Client: A phenylalanine on a strand stands out on this target, because several binder side chains rest against it at once. The target is an oxidoreductase of the short-chain dehydrogenase/reductase family from Bacillus.
Target: MNKLKGKIALVTGASRGIGRSIALHLAQAGALVVVHYSKRKEEAESVVDQIKQDGGSAFAISADLSTFNGINKLYAMMVNLFKNI
Starting binder, the first template: DEEEEYKKIAEMIKKNTEEIIKEIEDPEDKKILEEALKEFEEEYKKNPTPRNLSDLTLSLWAKMGLFLEELKKKNPKKFKKYIKIFKEKIIIV

Co-folded model of the target and the binder:
């Protein structure tokens, strides 16, 4: 079923392990999956490719959430707001 | 066609954001979010690349985060209503 159609799922650390499995599952449920990575670009792009092969939608986004400079600081603020509620 | 795939993703982000804005009651709050979305769309049109899509999505979401953080300070009751609206459309894991 497309329970998540129209939703966007940002999966942090999605390039491997449990994050990868979550990304694949959320895409199968119909979400646009944003595969977040900090260093493992090729592994993140592999997850995107797998989602596309499965008929889903995804793209990769690079952000180092431990960095408090510029745009990464503001992005980390958003992530933290969502986690605390 | 790779370019067409990323244009579809940009459209999905636009529609997702429009659905959030639709649920926002206060016209001043809508305007702030609409201007952020307009900037996303205009800047992607100028340079429709995967790298720019990544950068512009970060920027759009950063502006949403600033908006929500300011609201949390100024009007916590409204913040609690709005964060639920955002979380219905954007899942962070």
């Amino acid at each position: 079923m497309n329970k998540l159609k129209g939703k966007i799922a940002l999966v942090t650390g999605a390039s491997r392990g449990i994050g990868r499995s979550i990304a694949l599952h959320l895409a199968q449920a119909g979400a646009l999956v944003v595969v977040h990575y900090s260093k493992r670009k090729e592994e993140a792009e592999s997850v995107v490719d797998q989602i596309k092969q499965d008929g889903g939608s995804a793209f990769a986004i690079s952000a180092d959430l431990s960095t408090f400079n510029g745009i990464n600081k503001l992005y980390a603020m958003m992530v933290n707001l969502f986690k605390n509620i | 066609d790779e370019e067409e795939e990323y244009k579809k993703i940009a459209e999905m982000i636009k529609k997702n954001t429009e659905e959030i804005i639709k649920e926002i009651e206060d016209p001043e709050d809508k305007k702030i979010l609409e201007e952020a979305l307009k900037e996303f769309e205009e800047e992607y049109k100028k340079n429709p690349t995967p790298r720019n899509l990544s950068d512009l999505t970060l920027s759009l979401w950063a502006k949403m985060g600033l908006f929500l953080e300011e609201l949390k300070k100024k009007n916590p009751k409204k913040f609690k209503k709005y964060i639920k609206i955002f979380k219905e459309k954007i899942i962070i894991v």
That phenylalanine is F59. What surrounds it?

Consultant: On the target, L32 and S57 lie near F59, with K52 at the edge. I8 and L10 are on strands, and L74, Y75, M78 and F82 are on helices. The binder covers them with helices 1, 3 and 4 and a short C-terminal strand. Everything said here about structure or binding comes from computation, not from experiment.

Client: Take L66E on helix 3 with I91M on the C-terminal strand. For binding to the target, is that an upgrade or a downgrade?

Consultant: Neither; the prediction is a sideways move, and the template stays. L66 rests on the target's L74, while E66 only grazes M77. M91 gives up K7 but keeps L4, A9 and the backbone pairing with I8 and L10. Methionine is still nonpolar, which probably helps it stand in for isoleucine.

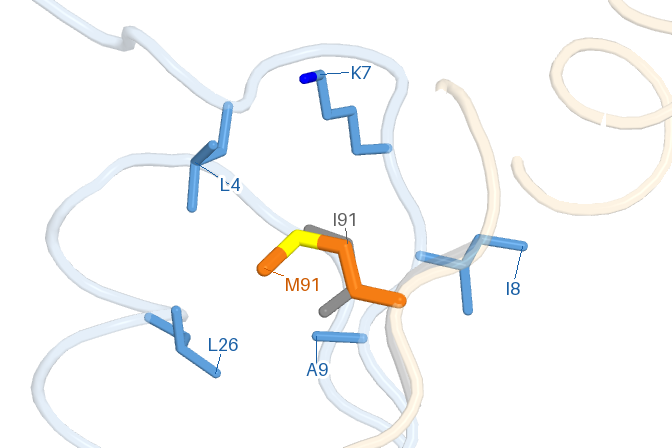
Close-up of I91M with target residues L4, K7, I8, A9 and L26; the old side chain is gray, the new one orange and the target blue. Here and below, any dashes link polar atoms that lie close in one sampled model; the text follows the consensus of the predictions, so the two can differ.

Client: Judge the L66N and E69D design, both on helix 3: does binding to the target drop?

Consultant: No, it is predicted to hold steady, so the template is unchanged. N66 makes only slight contact with L74 and M77, where L66 rested firmly on L74. D69 keeps M77 but loses L81, perhaps because aspartate is shorter than glutamate. Neither loss appears to cost much.

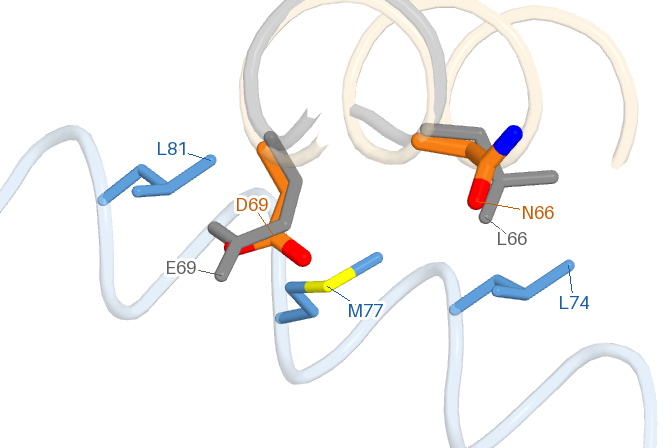
Close-up of E69D and L66N with target residues L74, M77 and L81.

Client: Claim: the design with L58K and A62E, again on helix 3, and the template bind the target about equally. True or false?

Consultant: False; the variant is predicted to bind worse, and it is set aside. L58 sits against the target's I61, I71 and Y75. K58 keeps the two isoleucines and adds a hydrogen bond to the backbone of S62, but loses Y75. E62 swaps I71 and L74 for G70. A likely reason is that two charged side chains replace nonpolar ones on a greasy surface, though the pair can't be separated.

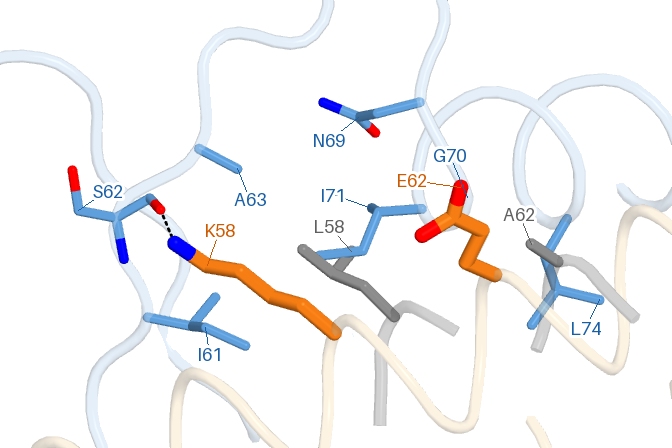
Close-up of L58K and A62E with target residues I61, S62, A63, N69, G70, I71 and L74.

Client: N16R on helix 1 and L68F on helix 3: upgrade or downgrade?

Consultant: A downgrade, and a large one by prediction; the template stands. N16's side chain hydrogen-bonds to the backbone of the target's G6 and touches I8. R16 touches both residues but loses the hydrogen bond. F68 gains F82, which L68 barely reached. Arginine's size may be a poor fit at 16, but F68 could share the blame.

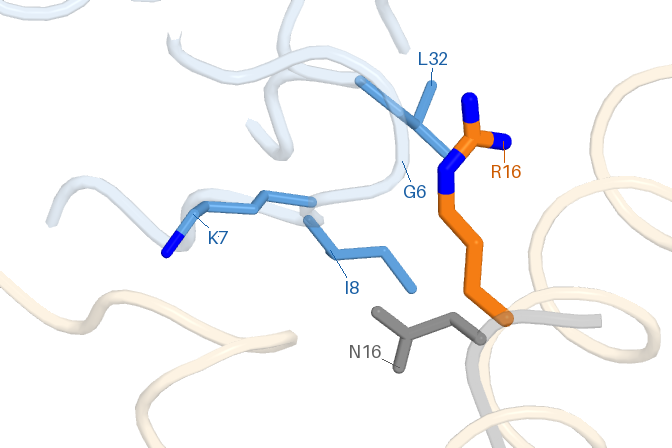
Close-up of N16R with target residues G6, K7, I8 and L32.

Client: Judge L66I on helix 3 with F79L on helix 4: does binding drop?

Consultant: No, the model has it holding steady, and the template remains. I66 keeps the L74 contact. L79 keeps I85 but lets go of L81, which F79 also touched. Both replacements stay nonpolar, which may be why the change is tolerated.

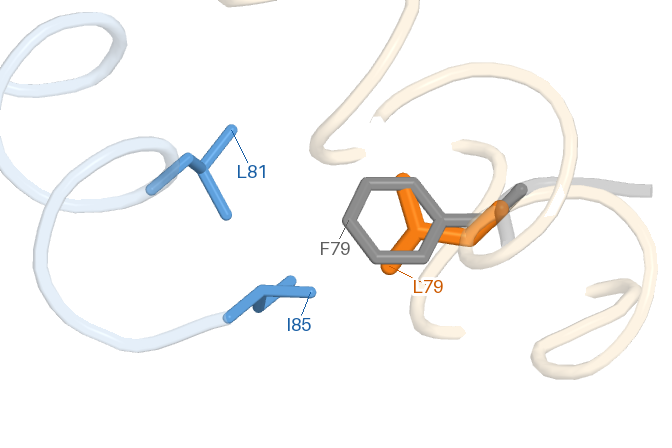
Close-up of F79L with target residues L81 and I85.

Client: Claim: the N16K and A62G design matches the template. True or false?

Consultant: False; it is predicted to bind far worse and isn't carried forward. K16 keeps both the hydrogen bond to G6's backbone and the I8 contact, so those contacts don't explain the fall. G62 loses A62's hold on I71 and keeps only a faint touch on L74 and M77. Glycine's missing side chain may contribute, but the two substitutions came together.

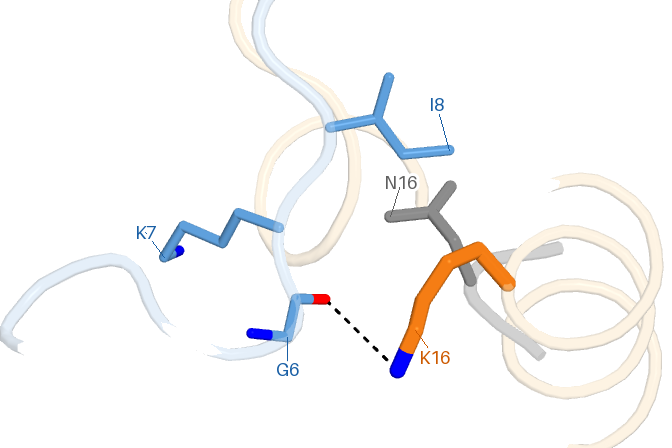
Close-up of N16K with target residues G6, K7 and I8.

Client: L53Y and L68W, both on helix 3: an upgrade or a downgrade?

Consultant: A downgrade, predicted to be large, so the template holds. L53 rests on the target's F59, and L68 only skims L81 and F82. With both replaced, the model can't place the binder reliably, so there are no new contacts to interpret. Added bulk is a possible cause, but which residue matters is unknown.

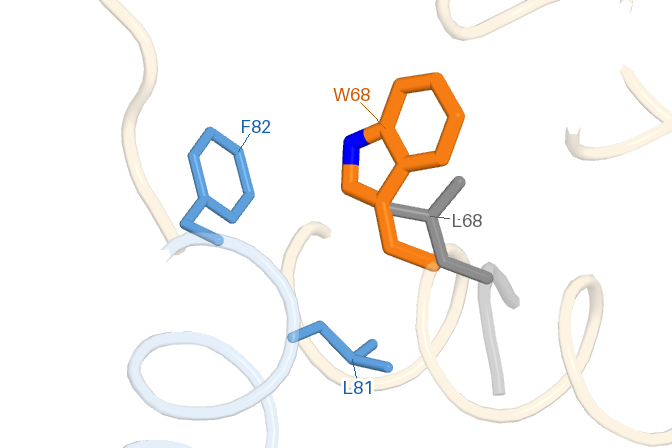
Close-up of L68W, laid onto the earlier design's pose, with target residues L81 and F82.

Client: Judge I9F on helix 1 with G65F on helix 3: does binding drop?

Consultant: No, it is expected to hold steady, and the template keeps its place. I9 covers L32 and F59; F9 covers those plus S57 and A58. F65 reaches M77, M78, L81 and F82, which G65 hardly met. Elsewhere, T57 loses F59 and L58 loses Y75. Those losses may offset the gains.

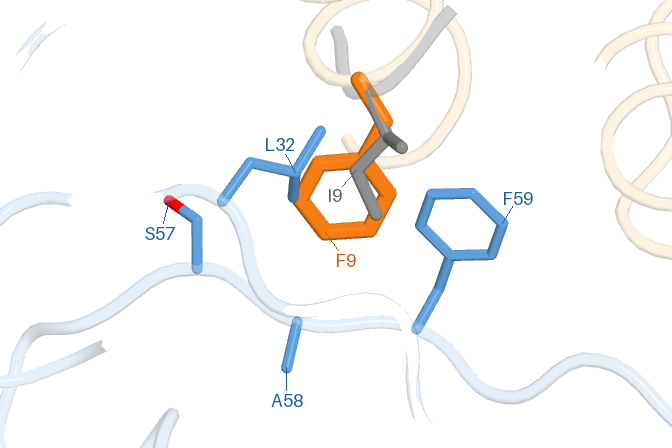
Close-up of I9F with target residues L32, S57, A58 and F59.

Client: Claim: S54L with W61K, both on helix 3, binds about as well as the template. True or false?

Consultant: False; the prediction is far worse binding, and the template stays. S54 touches the target's I61, while W61 spans I8, L10, V34 and M78. The variant has no dependable pose. A plausible reason is lysine's charge among those nonpolar residues, though S54L isn't cleared.

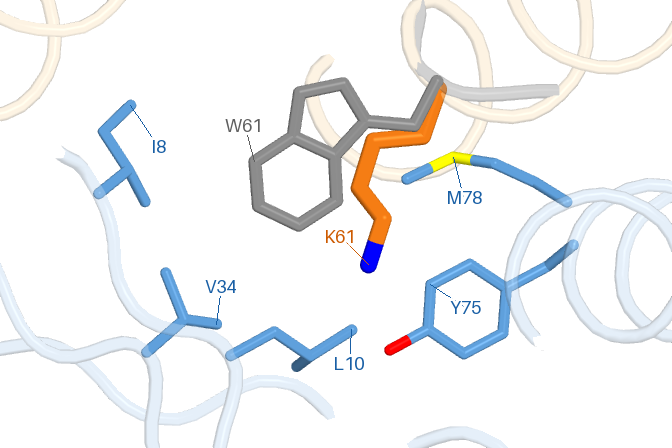
Close-up of W61K, laid onto the earlier design's pose, with target residues I8, L10, V34, Y75 and M78.

Client: N16M on helix 1 and K89Q at the end of helix 4: upgrade or downgrade?

Consultant: A downgrade, again large by prediction, and it is dropped. M16 still touches I8 but loses the hydrogen bond to G6's backbone, as expected of a nonpolar side chain. That can't be the whole story at 16, since N16K keeps the bond and also falls. Q89 keeps its backbone pairing with I8, so its contacts give no clue.

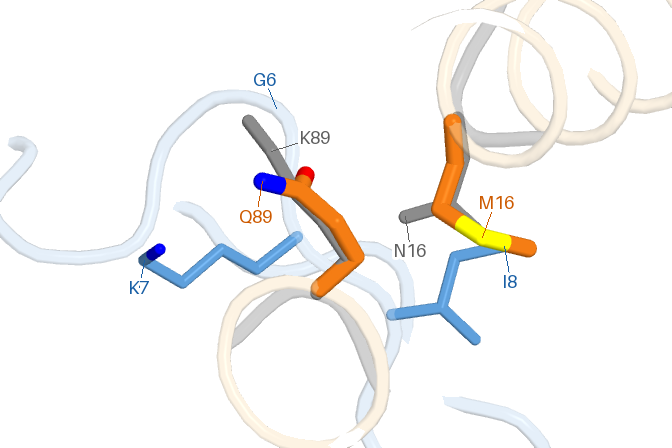
Close-up of N16M and K89Q with target residues G6, K7 and I8.

Client: Judge L53Y on helix 3 with K87M on helix 4: does binding drop?

Consultant: Yes, it is predicted to drop steeply, so the template is kept. K87's side chain hydrogen-bonds to the backbone of the target's F82 and I85 and lies on F82. Methionine can't replace those bonds, which may hurt. L53Y is present too, and the model finds no trustworthy placement, so the cause stays open.

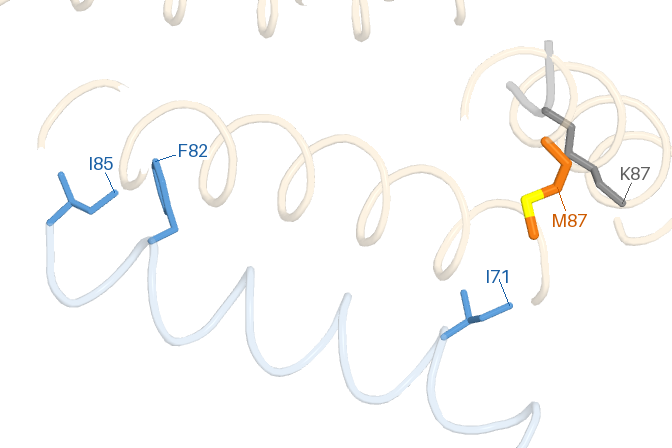
Close-up of K87M with target residues I71, F82 and I85.

Client: Claim: the design with E88K on helix 4 and V93I on the strand binds about equally to the template. True or false?

Consultant: True, about equally, by prediction; the template is retained. Residue 88 bonds to K7 through the binder's own backbone, so that link survives the change of charge. I93 keeps V93's backbone pairing with L10 and T12 and its contact with I22. Isoleucine is only slightly larger than valine, which fits the quiet result.

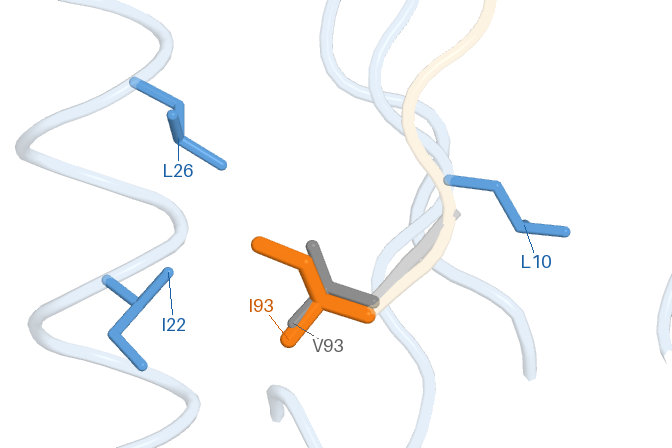
Close-up of V93I with target residues L10, I22 and L26.

Client: L58S on helix 3 and K89L on helix 4: upgrade or downgrade?

Consultant: A downgrade, with a large predicted loss, so nothing changes in the template. L58 sits on I61, I71 and Y75, and K89 pairs with I8 through its backbone. The modelled pose is lost. Serine is smaller and more polar than leucine, a likely handicap here, but K89L may matter as well.

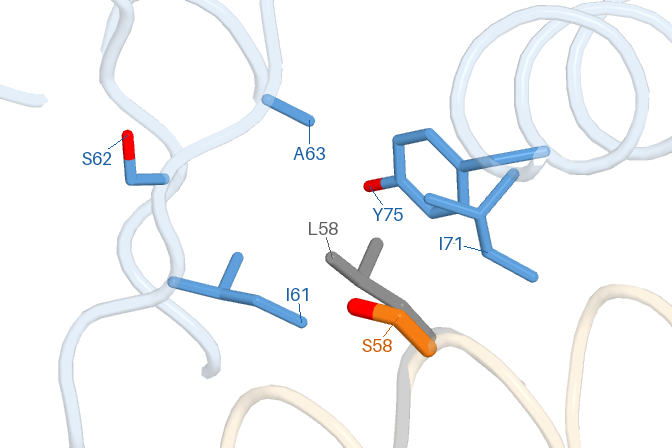
Close-up of L58S, laid onto the earlier design's pose, with target residues I61, S62, A63, I71 and Y75.

Client: Judge W61F with M64Q, both on helix 3: does binding to the target drop?

Consultant: No, it is predicted to climb, plainly, and both substitutions enter the template. F61 gives up I8 and V34, keeps L10 and M78, and gains Y75. Q64 only brushes M78, where M64 had no steady contact. A smaller aromatic may suit this spot better than tryptophan, though M64Q shares the credit.

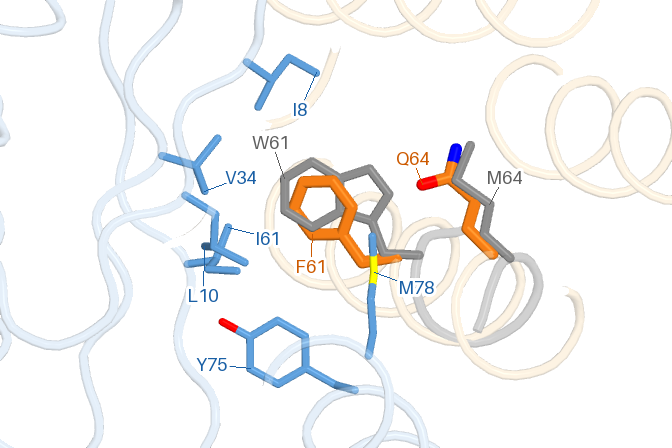
Close-up of W61F and M64Q with target residues I8, L10, V34, I61, Y75 and M78.

Client: Claim: adding K87M on helix 4 and I91W on the strand leaves binding about equal to the new template. True or false?

Consultant: False; the variant is predicted to bind far worse, and the template with F61 and Q64 stays. K87 bonds to F82's backbone, and I91 touches L4 and A9 while its backbone pairs with I8 and L10. No reliable pose survives. Tryptophan's bulk may be too much where methionine was tolerated, but K87M confuses the reading.

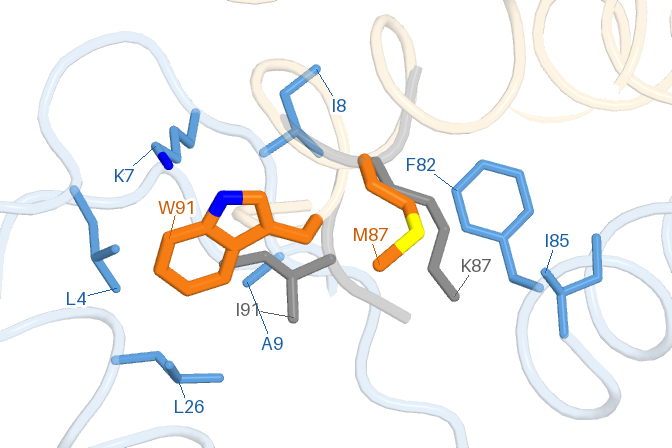
Close-up of I91W and K87M, laid onto the earlier design's pose, with target residues L4, K7, I8, A9, L26, F82 and I85.

Client: I9Y and T17V, both on helix 1: upgrade or downgrade?

Consultant: An upgrade, plainly so by prediction, and both are carried forward. I9 touches L32 and F59; Y9 adds K52, S57 and A58. The larger aromatic side chain probably helps by covering more of the target. Residue 17 has no steady contact before or after, so the contacts don't show what T17V contributes.

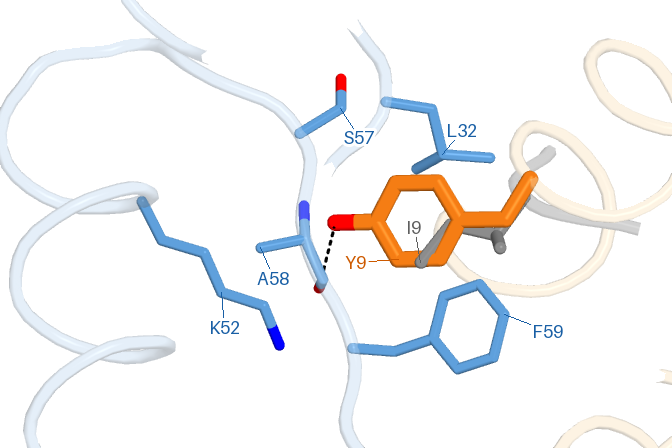
Close-up of I9Y with target residues L32, K52, S57, A58 and F59.

Client: Judge N16E on helix 1 with L66H on helix 3: does binding drop?

Consultant: Yes, a plain drop is predicted, and the template keeps N16 and L66. E16 touches G6 and I8 but loses the hydrogen bond to G6's backbone. H66 still rests on L74. Glutamate's negative charge may suit position 16 poorly, though the histidine isn't ruled out.

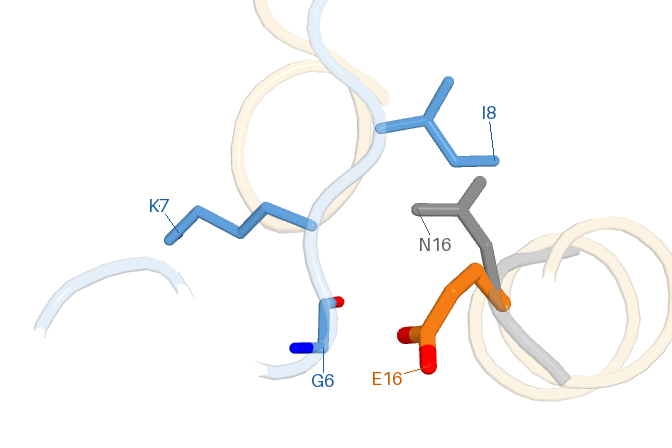
Close-up of N16E with target residues G6, K7 and I8.

Client: Claim: E5L on helix 1 with F61V on helix 3 binds about as well as the template. True or false?

Consultant: False; far worse binding is predicted, and the template stands. E5 forms a salt bridge with the target's K52, which leucine can't make. F61 covers L10, I61, Y75 and M78, and valine is smaller and not aromatic. Either loss could matter, and the model offers no firm pose to tell them apart.

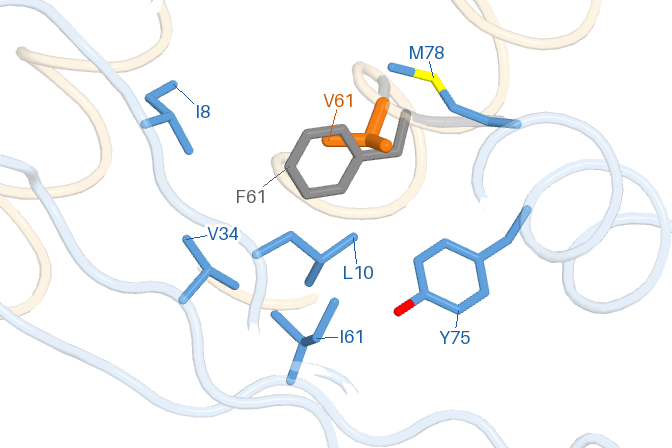
Close-up of F61V, laid onto the earlier design's pose, with target residues I8, L10, V34, I61, Y75 and M78.

Client: Which design finishes best?

Consultant: The template carrying I9Y, T17V, W61F and M64Q, predicted to bind far better than the start.
Best design: DEEEEYKKYAEMIKKNVEEIIKEIEDPEDKKILEEALKEFEEEYKKNPTPRNLSDLTLSLFAKQGLFLEELKKKNPKKFKKYIKIFKEKIIIV

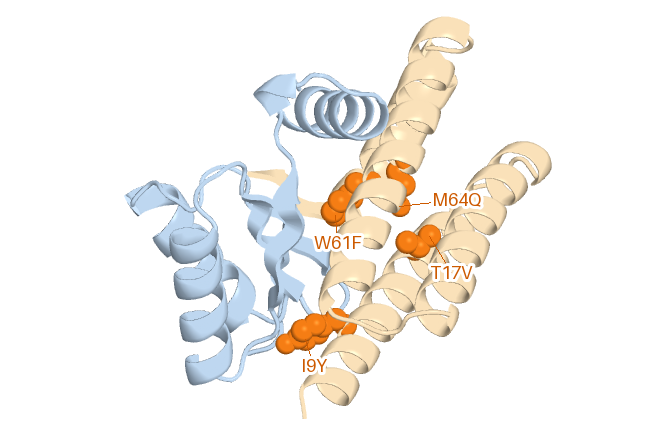
The whole final complex, with the target pale blue, the binder pale orange and the side chains that differ from the start as orange spheres.

Client: So what does this target want from a binder?

Consultant: The predictions favor an aromatic at 9, with tyrosine over L32, K52 and the F59 patch, and an aromatic at 61, with phenylalanine facing L10, I61, Y75 and M78. Lysine and valine at 61 both sit in designs that fall steeply. Positions 58 and 62 favor modest nonpolar side chains against I71 and its neighbors.

Keep N16: arginine, lysine, methionine and glutamate all appear in weaker designs, though always with a partner. Keep E5 opposite K52, and K87 by F82, with the same caution. Let the C-terminal strand pair with I8, L10 and T12; small nonpolar changes there look safe, while tryptophan at 91 is a risk.

Position 66 is forgiving, since glutamate, asparagine and isoleucine all hold steady. Be wary of tyrosine at 53 and large aromatics at 68, whose designs all fall, although no single substitution there was isolated.